Engineer: The target is a predicted transcriptional regulator from Eubacteriales.

Target sequence: MSWGARIQEIRKTLNLTQAEFAEKLRISQAHVSKIEKDQISPSELLLSYICCNFHVSRKWLDTGQGEMFISPERILKNQMARFGEQAFLNAISNILDERGLTVTAARSAHRADTGDPVLDRMVNTLYDLWAVGDEKLKHWAEVQFNRAFPDDITEIIQKKQKENLGHTPVG

Starting binder: SEEEELEEIADAIEEKAEKIADEAVKNPEKLEEAAEEIQEAIKKIKGLIKEYPDLDVDLEGVLQSLKNFLSIVMNQINQ

In silico complex, binder last:
Amino acid sequence: MSWGARIQEIRKTLNLTQAEFAEKLRISQAHVSKIEKDQISPSELLLSYICCNFHVSRKWLDTGQGEMFISPERILKNQMARFGEQAFLNAISNILDERGLTVTAARSAHRADTGDPVLDRMVNTLYDLWAVGDEKLKHWAEVQFNRAFPDDITEIIQKKQKENLGHTPVG
Amino acid sequence: SEEEELEEIADAIEEKAEKIADEAVKNPEKLEEAAEEIQEAIKKIKGLIKEYPDLDVDLEGVLQSLKNFLSIVMNQINQ
């Protein structure tokens, strides 16, 4: 696959017209068209500019191997190195707060790892809720938990436990 | 045609400016010369825009490309 074909693939994946792509690269649309048709070879400067502006892997652009785009984690690490880790993390925290997507600092040290991801998620939510330490929230959670199950849930569990013991091989 | 000839001239100017900028970034002793050459190219494109305002040729796109290459070169000079 040619350089022009790979550059066109970037543009189409981003759902951009040649004019929009050219505008973002700050080159003429005719220049984009000639590059995509392999009528001219892009300079090293332009290849670097494409990778920086669109977060494209240079390895993929050069060879077609690997992923077209660098990972979101790699993008964040690059920006942290450029702008300073603490300032960048503070900015991310503010953006998350503005969107209502807060990371709980009081996450519980206890983590369930039973091999069942559904059970782990349920138990870990309760651990995190208690680690927050808000007494009104704990009380609310206790009320909801008591309402979520039939009053006889303990009896149901005990009955099922007896059934499972009857199926256990004698060994 | 006149439009085709103008388009070829404008495209050649843009291609040359890209090459000049690319070489200058690699060879910093050429940065000032590159800036002067790209500034001359900008003057030429501005002149063509003024001379041929009714032709359907994207001279404004080429002008913006030249300004971009000049900005890249000037930023390297100021490093």

All structures and binding changes here are computed predictions, not measurements.

Would Asp22Pro, in the binder's first helix, hurt its grip on the target?

Analyst: Yes, predicted binding is far weaker. Asp22 rests against target Ser43 and Leu45 and hydrogen-bonds to the Leu45 backbone. With proline, no reliable complex emerges. Proline cannot make that side-chain bond and probably distorts the helix too. The starting design remains the current lead.

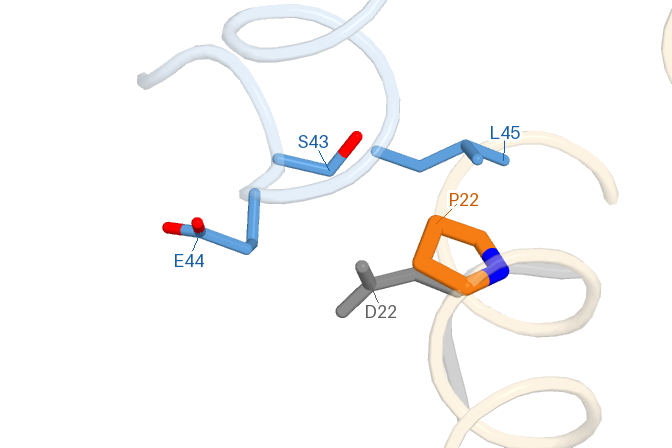
Asp22Pro overlaid on the earlier pose near target Ser43, Glu44 and Leu45, with the old side chain gray, the new one orange and target residues blue. In every panel, a dashed line is a polar contact in that particular model; the description keeps to bonds found in a majority of the models.

Engineer: Is Asp54Gly, in a binder loop, an upgrade or a downgrade?

Analyst: A predicted upgrade, and it becomes the current lead. Neither residue has a lasting contact with the target, so the interface offers no explanation. Glycine may simply suit the loop's turn.

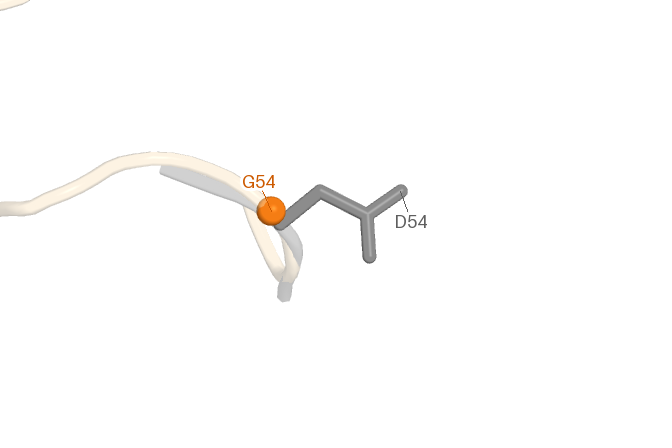
Asp54Gly, with no target residue close enough to draw.

Engineer: Does Ser65Gly, in the third helix, impair binding?

Analyst: Yes, modelled binding is impaired, so serine stays. Ser65 sits against target Ile27, whereas glycine only grazes Arg26 and Ile27. Removing the side chain seems to loosen the fit here.

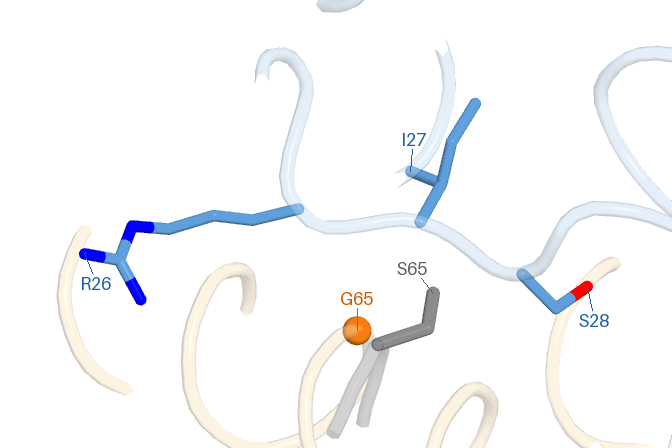
Ser65Gly beside target Arg26, Ile27 and Ser28.

Engineer: Is Asp11Arg, in the first helix, likely to strengthen binding?

Analyst: No, it probably weakens it greatly, and it is dropped. Asp11 forms a salt bridge with target Lys34, while the arginine mutant finds no dependable pose. A positive charge facing that lysine would plausibly turn attraction into repulsion.

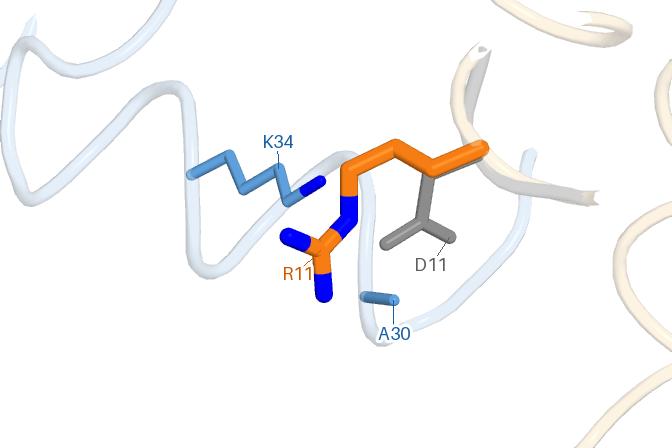
Asp11Arg overlaid on the earlier pose near target Ala30 and Lys34.

Engineer: How would you characterise the impact of Asn68Phe, in the third helix, on the bound state?

Analyst: It is predicted to be stabilised, and this mutant becomes the current lead. Asn68 leans on target Arg26; phenylalanine keeps that contact and also packs against Tyr49. An aromatic ring likely suits the flat surfaces of arginine and tyrosine. Binder Glu15 also gains contact with target His31.

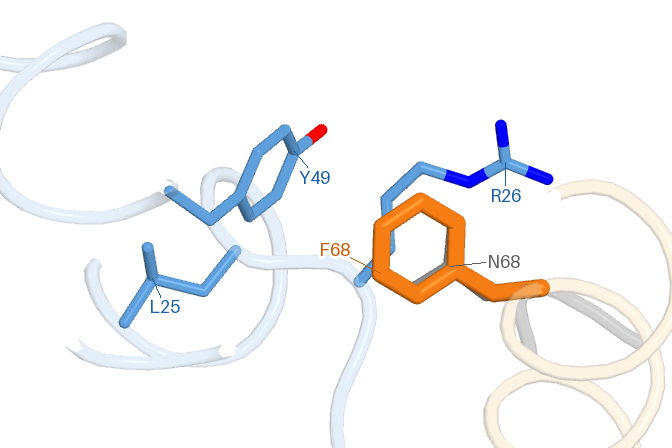
Asn68Phe among target Leu25, Arg26 and Tyr49.

Engineer: Would Asp22Glu hurt the binder's grip?

Analyst: Yes, predicted binding falls sharply, so aspartate stays. The longer acid still meets target Ser43, but its packing and backbone hydrogen bond move from Leu45 to Glu44. Binder Glu18 loses its bond to the Ser43 backbone and its contact with Leu46, and new contacts elsewhere evidently do not compensate. The site appears to need aspartate's short reach as well as its charge.

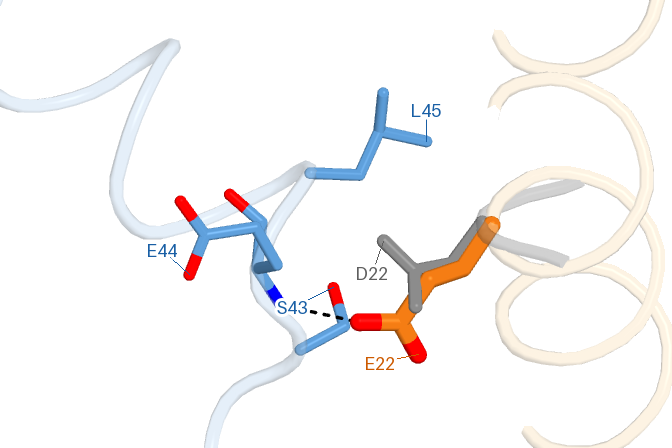
Asp22Glu beside target Ser43, Glu44 and Leu45.

Engineer: Is Gln64Arg, in the third helix, an upgrade or a downgrade?

Analyst: Neither; the prediction is a sideways move. Both side chains only brush target Arg26, so the added charge finds no partner. The current lead keeps glutamine.

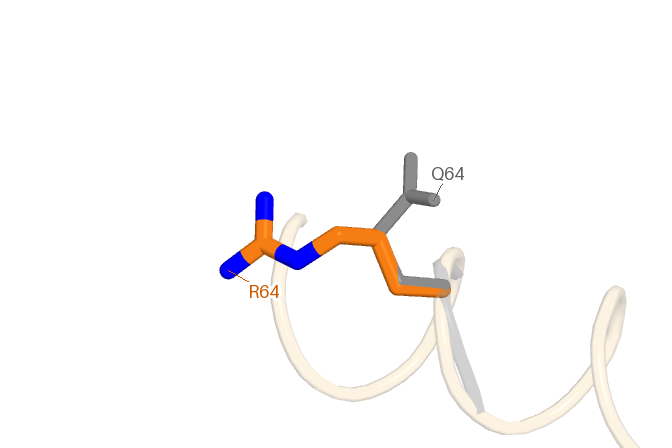
Gln64Arg, with no target residue close enough to draw.

Engineer: Does Glu14Thr/Glu15Asn/Asp22Glu/Phe68Ile impair binding?

Analyst: Yes, severely in the model, and none of it is kept. In the current lead, Glu14 hydrogen-bonds to target Ser28, Glu15 pairs with Lys34, Asp22 holds the Leu45 backbone, and Phe68 lies against Arg26 and Tyr49. The mutant removes two negative charges and the ring, and yields no trustworthy pose. Asp22Glu is damaging alone, so the share of the others is unknown.

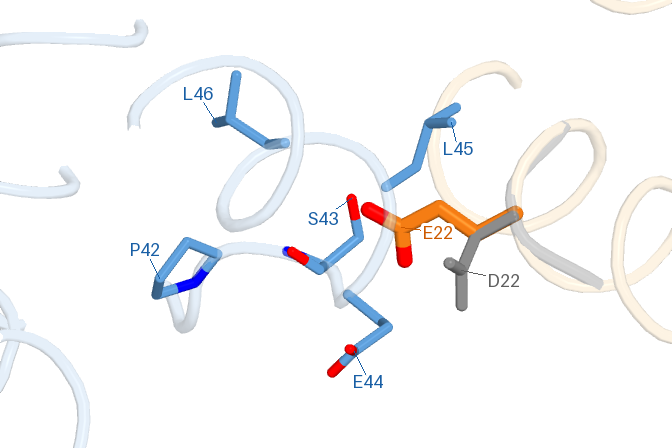
Asp22Glu from this mutant, overlaid on the earlier pose near target Ser43, Glu44 and Leu45.

Engineer: Is Glu7Leu/Glu40Asp/Gln64Arg/Ser65Gly likely to strengthen binding?

Analyst: Yes, likely, and all four mutations enter the current lead. Binder positions 7 and 40, in the first and second helices, make no steady target contact before or after. Arg64 now packs against target Glu23 and Arg26 and hydrogen-bonds to the Ile27 backbone. Gly65 only skims the target, but binder Phe69 gains contact with Ile27.

Separately, Gln64Arg was neutral and Ser65Gly unfavourable, the latter in an earlier design. Perhaps glycine makes room for the arginine to settle, but no single mutation can be credited.

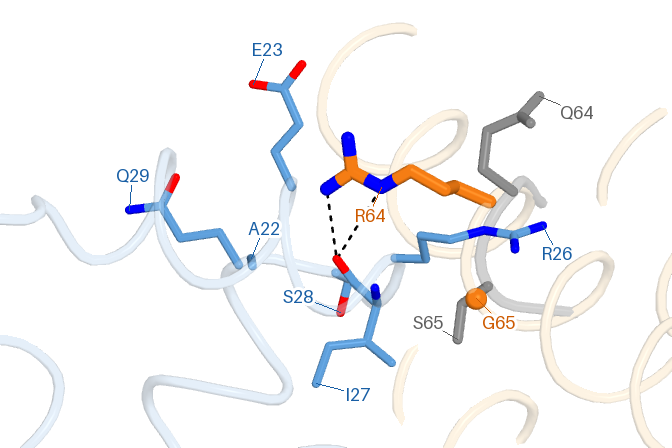
Gln64Arg and Ser65Gly near target Glu23, Arg26 and Ile27.

Engineer: How does Glu18Ile, in the first helix, affect the bound state?

Analyst: It is strongly destabilised in the prediction, so glutamate stays. Glu18 hydrogen-bonds to target His31 and to both the side chain and backbone of Ser43, and packs against Leu46. Isoleucine cannot form those bonds and merely rests on His31. Binder Arg64 loses its target contacts too, suggesting that Glu18 helps seat the whole binder.

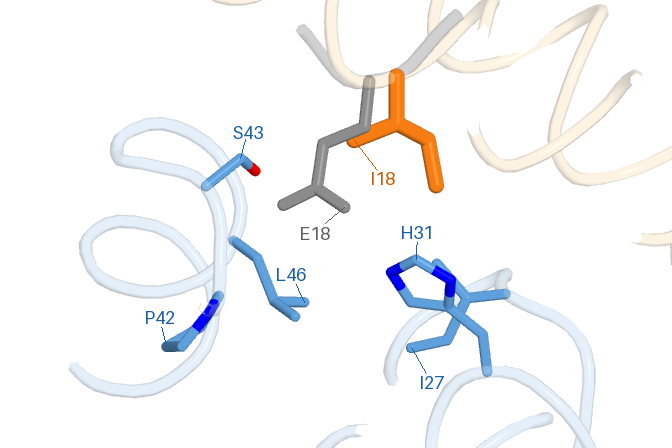
Glu18Ile near target His31, Ser43 and Leu46.

Engineer: Would Ala41Tyr/Val57Lys/Asp58Gln/Gln79Asn hurt the grip?

Analyst: No, binding is expected to hold about steady. These positions lie in the binder's second and third helices and at its tail, and none engages the target consistently with either residue. The current lead is unchanged.

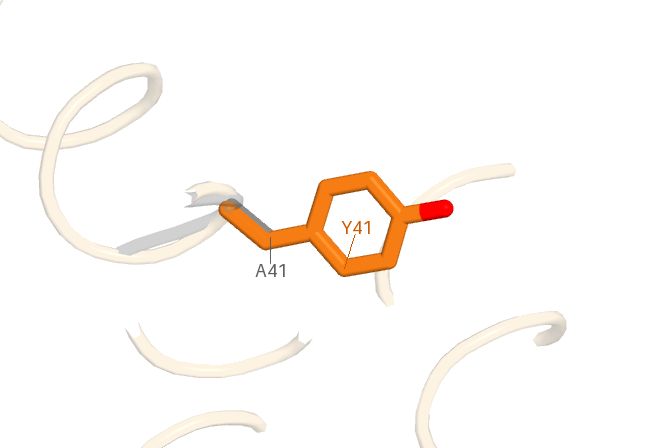
Ala41Tyr, with no target residue close enough to draw.

Engineer: Is Glu15Met, in the first helix, an upgrade or a downgrade?

Analyst: A predicted downgrade, and it is not carried forward. Methionine preserves the packing against target His31 and Ile40 but gives up the salt bridge to Lys34. Binder Glu8 picks up a bridge to that lysine, apparently without making up the loss. Position 15 seems to need charge as well as length.

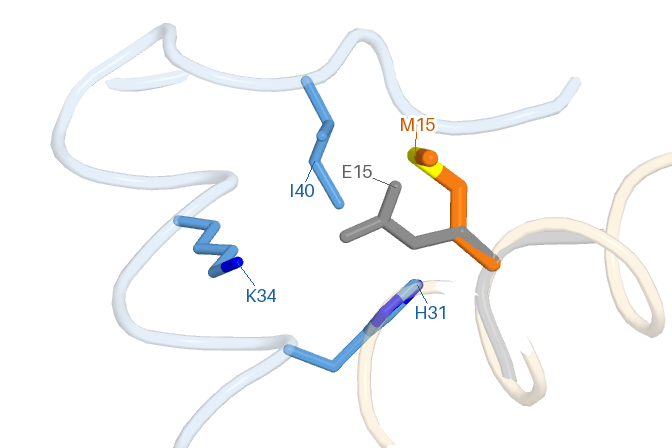
Glu15Met among target His31, Lys34 and Ile40.

Engineer: Does Glu15Gln/Glu18Asp/Asp22Tyr/Phe68Trp impair binding?

Analyst: Yes, computed binding is far worse, and the current lead stands. No convincing pose is found. The mutant neutralises a partner of target Lys34, shortens the acid reaching His31 and Ser43, puts a bulky ring by the Leu45 backbone, and enlarges the ring against Arg26 and Tyr49. Any of these could contribute, so tryptophan itself cannot be judged.

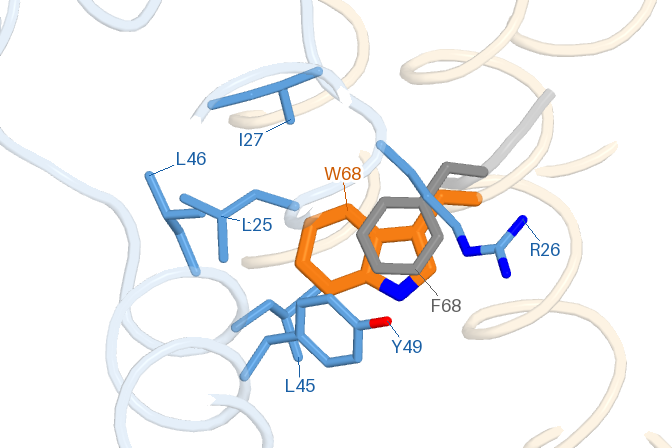
Phe68Trp from this mutant near target Arg26, Leu45 and Tyr49.

Engineer: Is Glu18Gln likely to strengthen binding?

Analyst: No, it probably weakens it a great deal, and it is discarded. Glutamine has nearly the same shape, yet the model can no longer place the binder with confidence. The amide removes the charge and swaps an acceptor oxygen for a donor group. As with isoleucine, the bonds to target His31 and Ser43 appear to need a carboxylate.

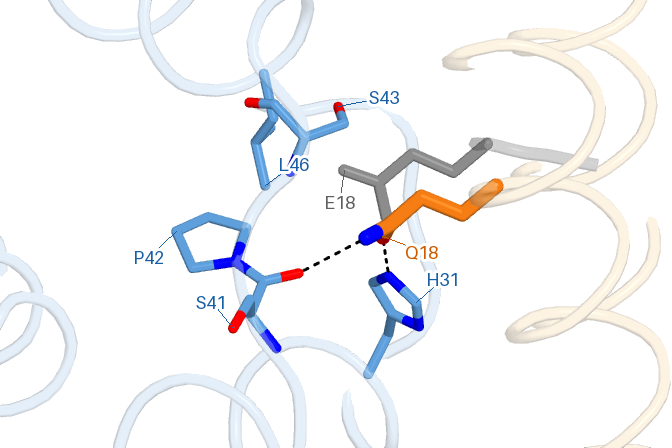
Glu18Gln near target His31, Ser43 and Leu46.

Engineer: What is the impact of Glu14Gln/Glu18Val/Ala21Tyr/Phe68Tyr on the bound state?

Analyst: It is predicted to be greatly destabilised, so the current lead stays. The binder docks differently. Position 14 leaves target Ser28 and His31 for Cys52, and position 18 leaves His31 and Ser43 for Tyr49. Tyr21, in the first helix, presses on Leu45 and Tyr49, where alanine only grazed Leu45. Tyr68 moves over to Ser43, Glu44 and Leu45. Losing the acids may free the binder to shift, though the mutations' effects cannot be separated.

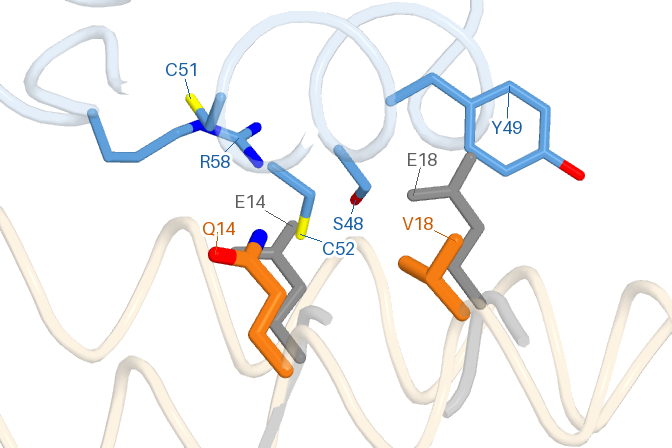
Glu18Val and Glu14Gln, with the old binder overlaid on the new pose, near target Tyr49 and Cys52.

Engineer: Would Asp11Glu hurt the grip?

Analyst: No, predicted binding holds about steady, and aspartate is retained. Glutamate keeps the salt bridge to target Lys34 and adds contact with Ala30, to no clear benefit. Set beside the arginine result, this suggests that charge matters more than length here.

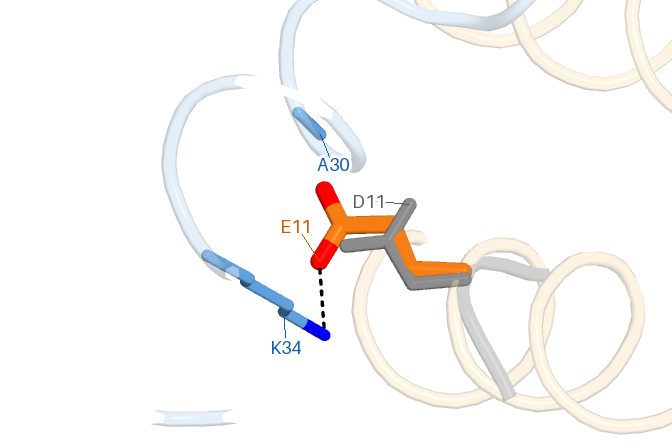
Asp11Glu beside target Ala30 and Lys34.

Engineer: Which design is best overall?

Analyst: The one carrying Glu7Leu/Glu40Asp/Asp54Gly/Gln64Arg/Ser65Gly/Asn68Phe. It is predicted to bind far better than the starting design, with a confidently modelled interface.

Final binder: SEEEELLEIADAIEEKAEKIADEAVKNPEKLEEAAEEIQDAIKKIKGLIKEYPGLDVDLEGVLRGLKFFLSIVMNQINQ

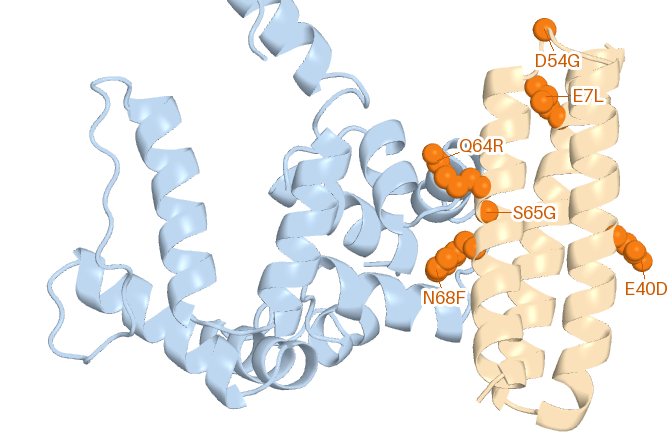
The final complex, with the target pale blue, the binder pale orange and side chains that differ from the start as orange spheres.

Engineer: What does this target want from a binder?

Analyst: The predictions favor a row of acids along the binder's first helix. Position 11 takes aspartate or glutamate to meet target Lys34, and Glu15 pairs with the same lysine while packing against His31 and Ile40. Glu14 bonds to Ser28, though it is never changed alone. Glu18, at His31 and Ser43, and Asp22, at the Leu45 backbone, look especially demanding, since even close substitutes fare badly.

On the third helix, they favor aromatic Phe68 against target Arg26 and Tyr49, with hydrophobic Phe69 and Ile72 covering Ile27 and Leu45. Arg64 reaches Glu23 and the Ile27 backbone in the combination that includes Gly65. Away from the interface, Gly54 is also favored, for reasons the contacts do not show.

The changes to avoid, on these predictions, are a positive charge at 11, losing the acid at 15 or 18, proline or a longer side chain at 22, and glycine at 65 on its own.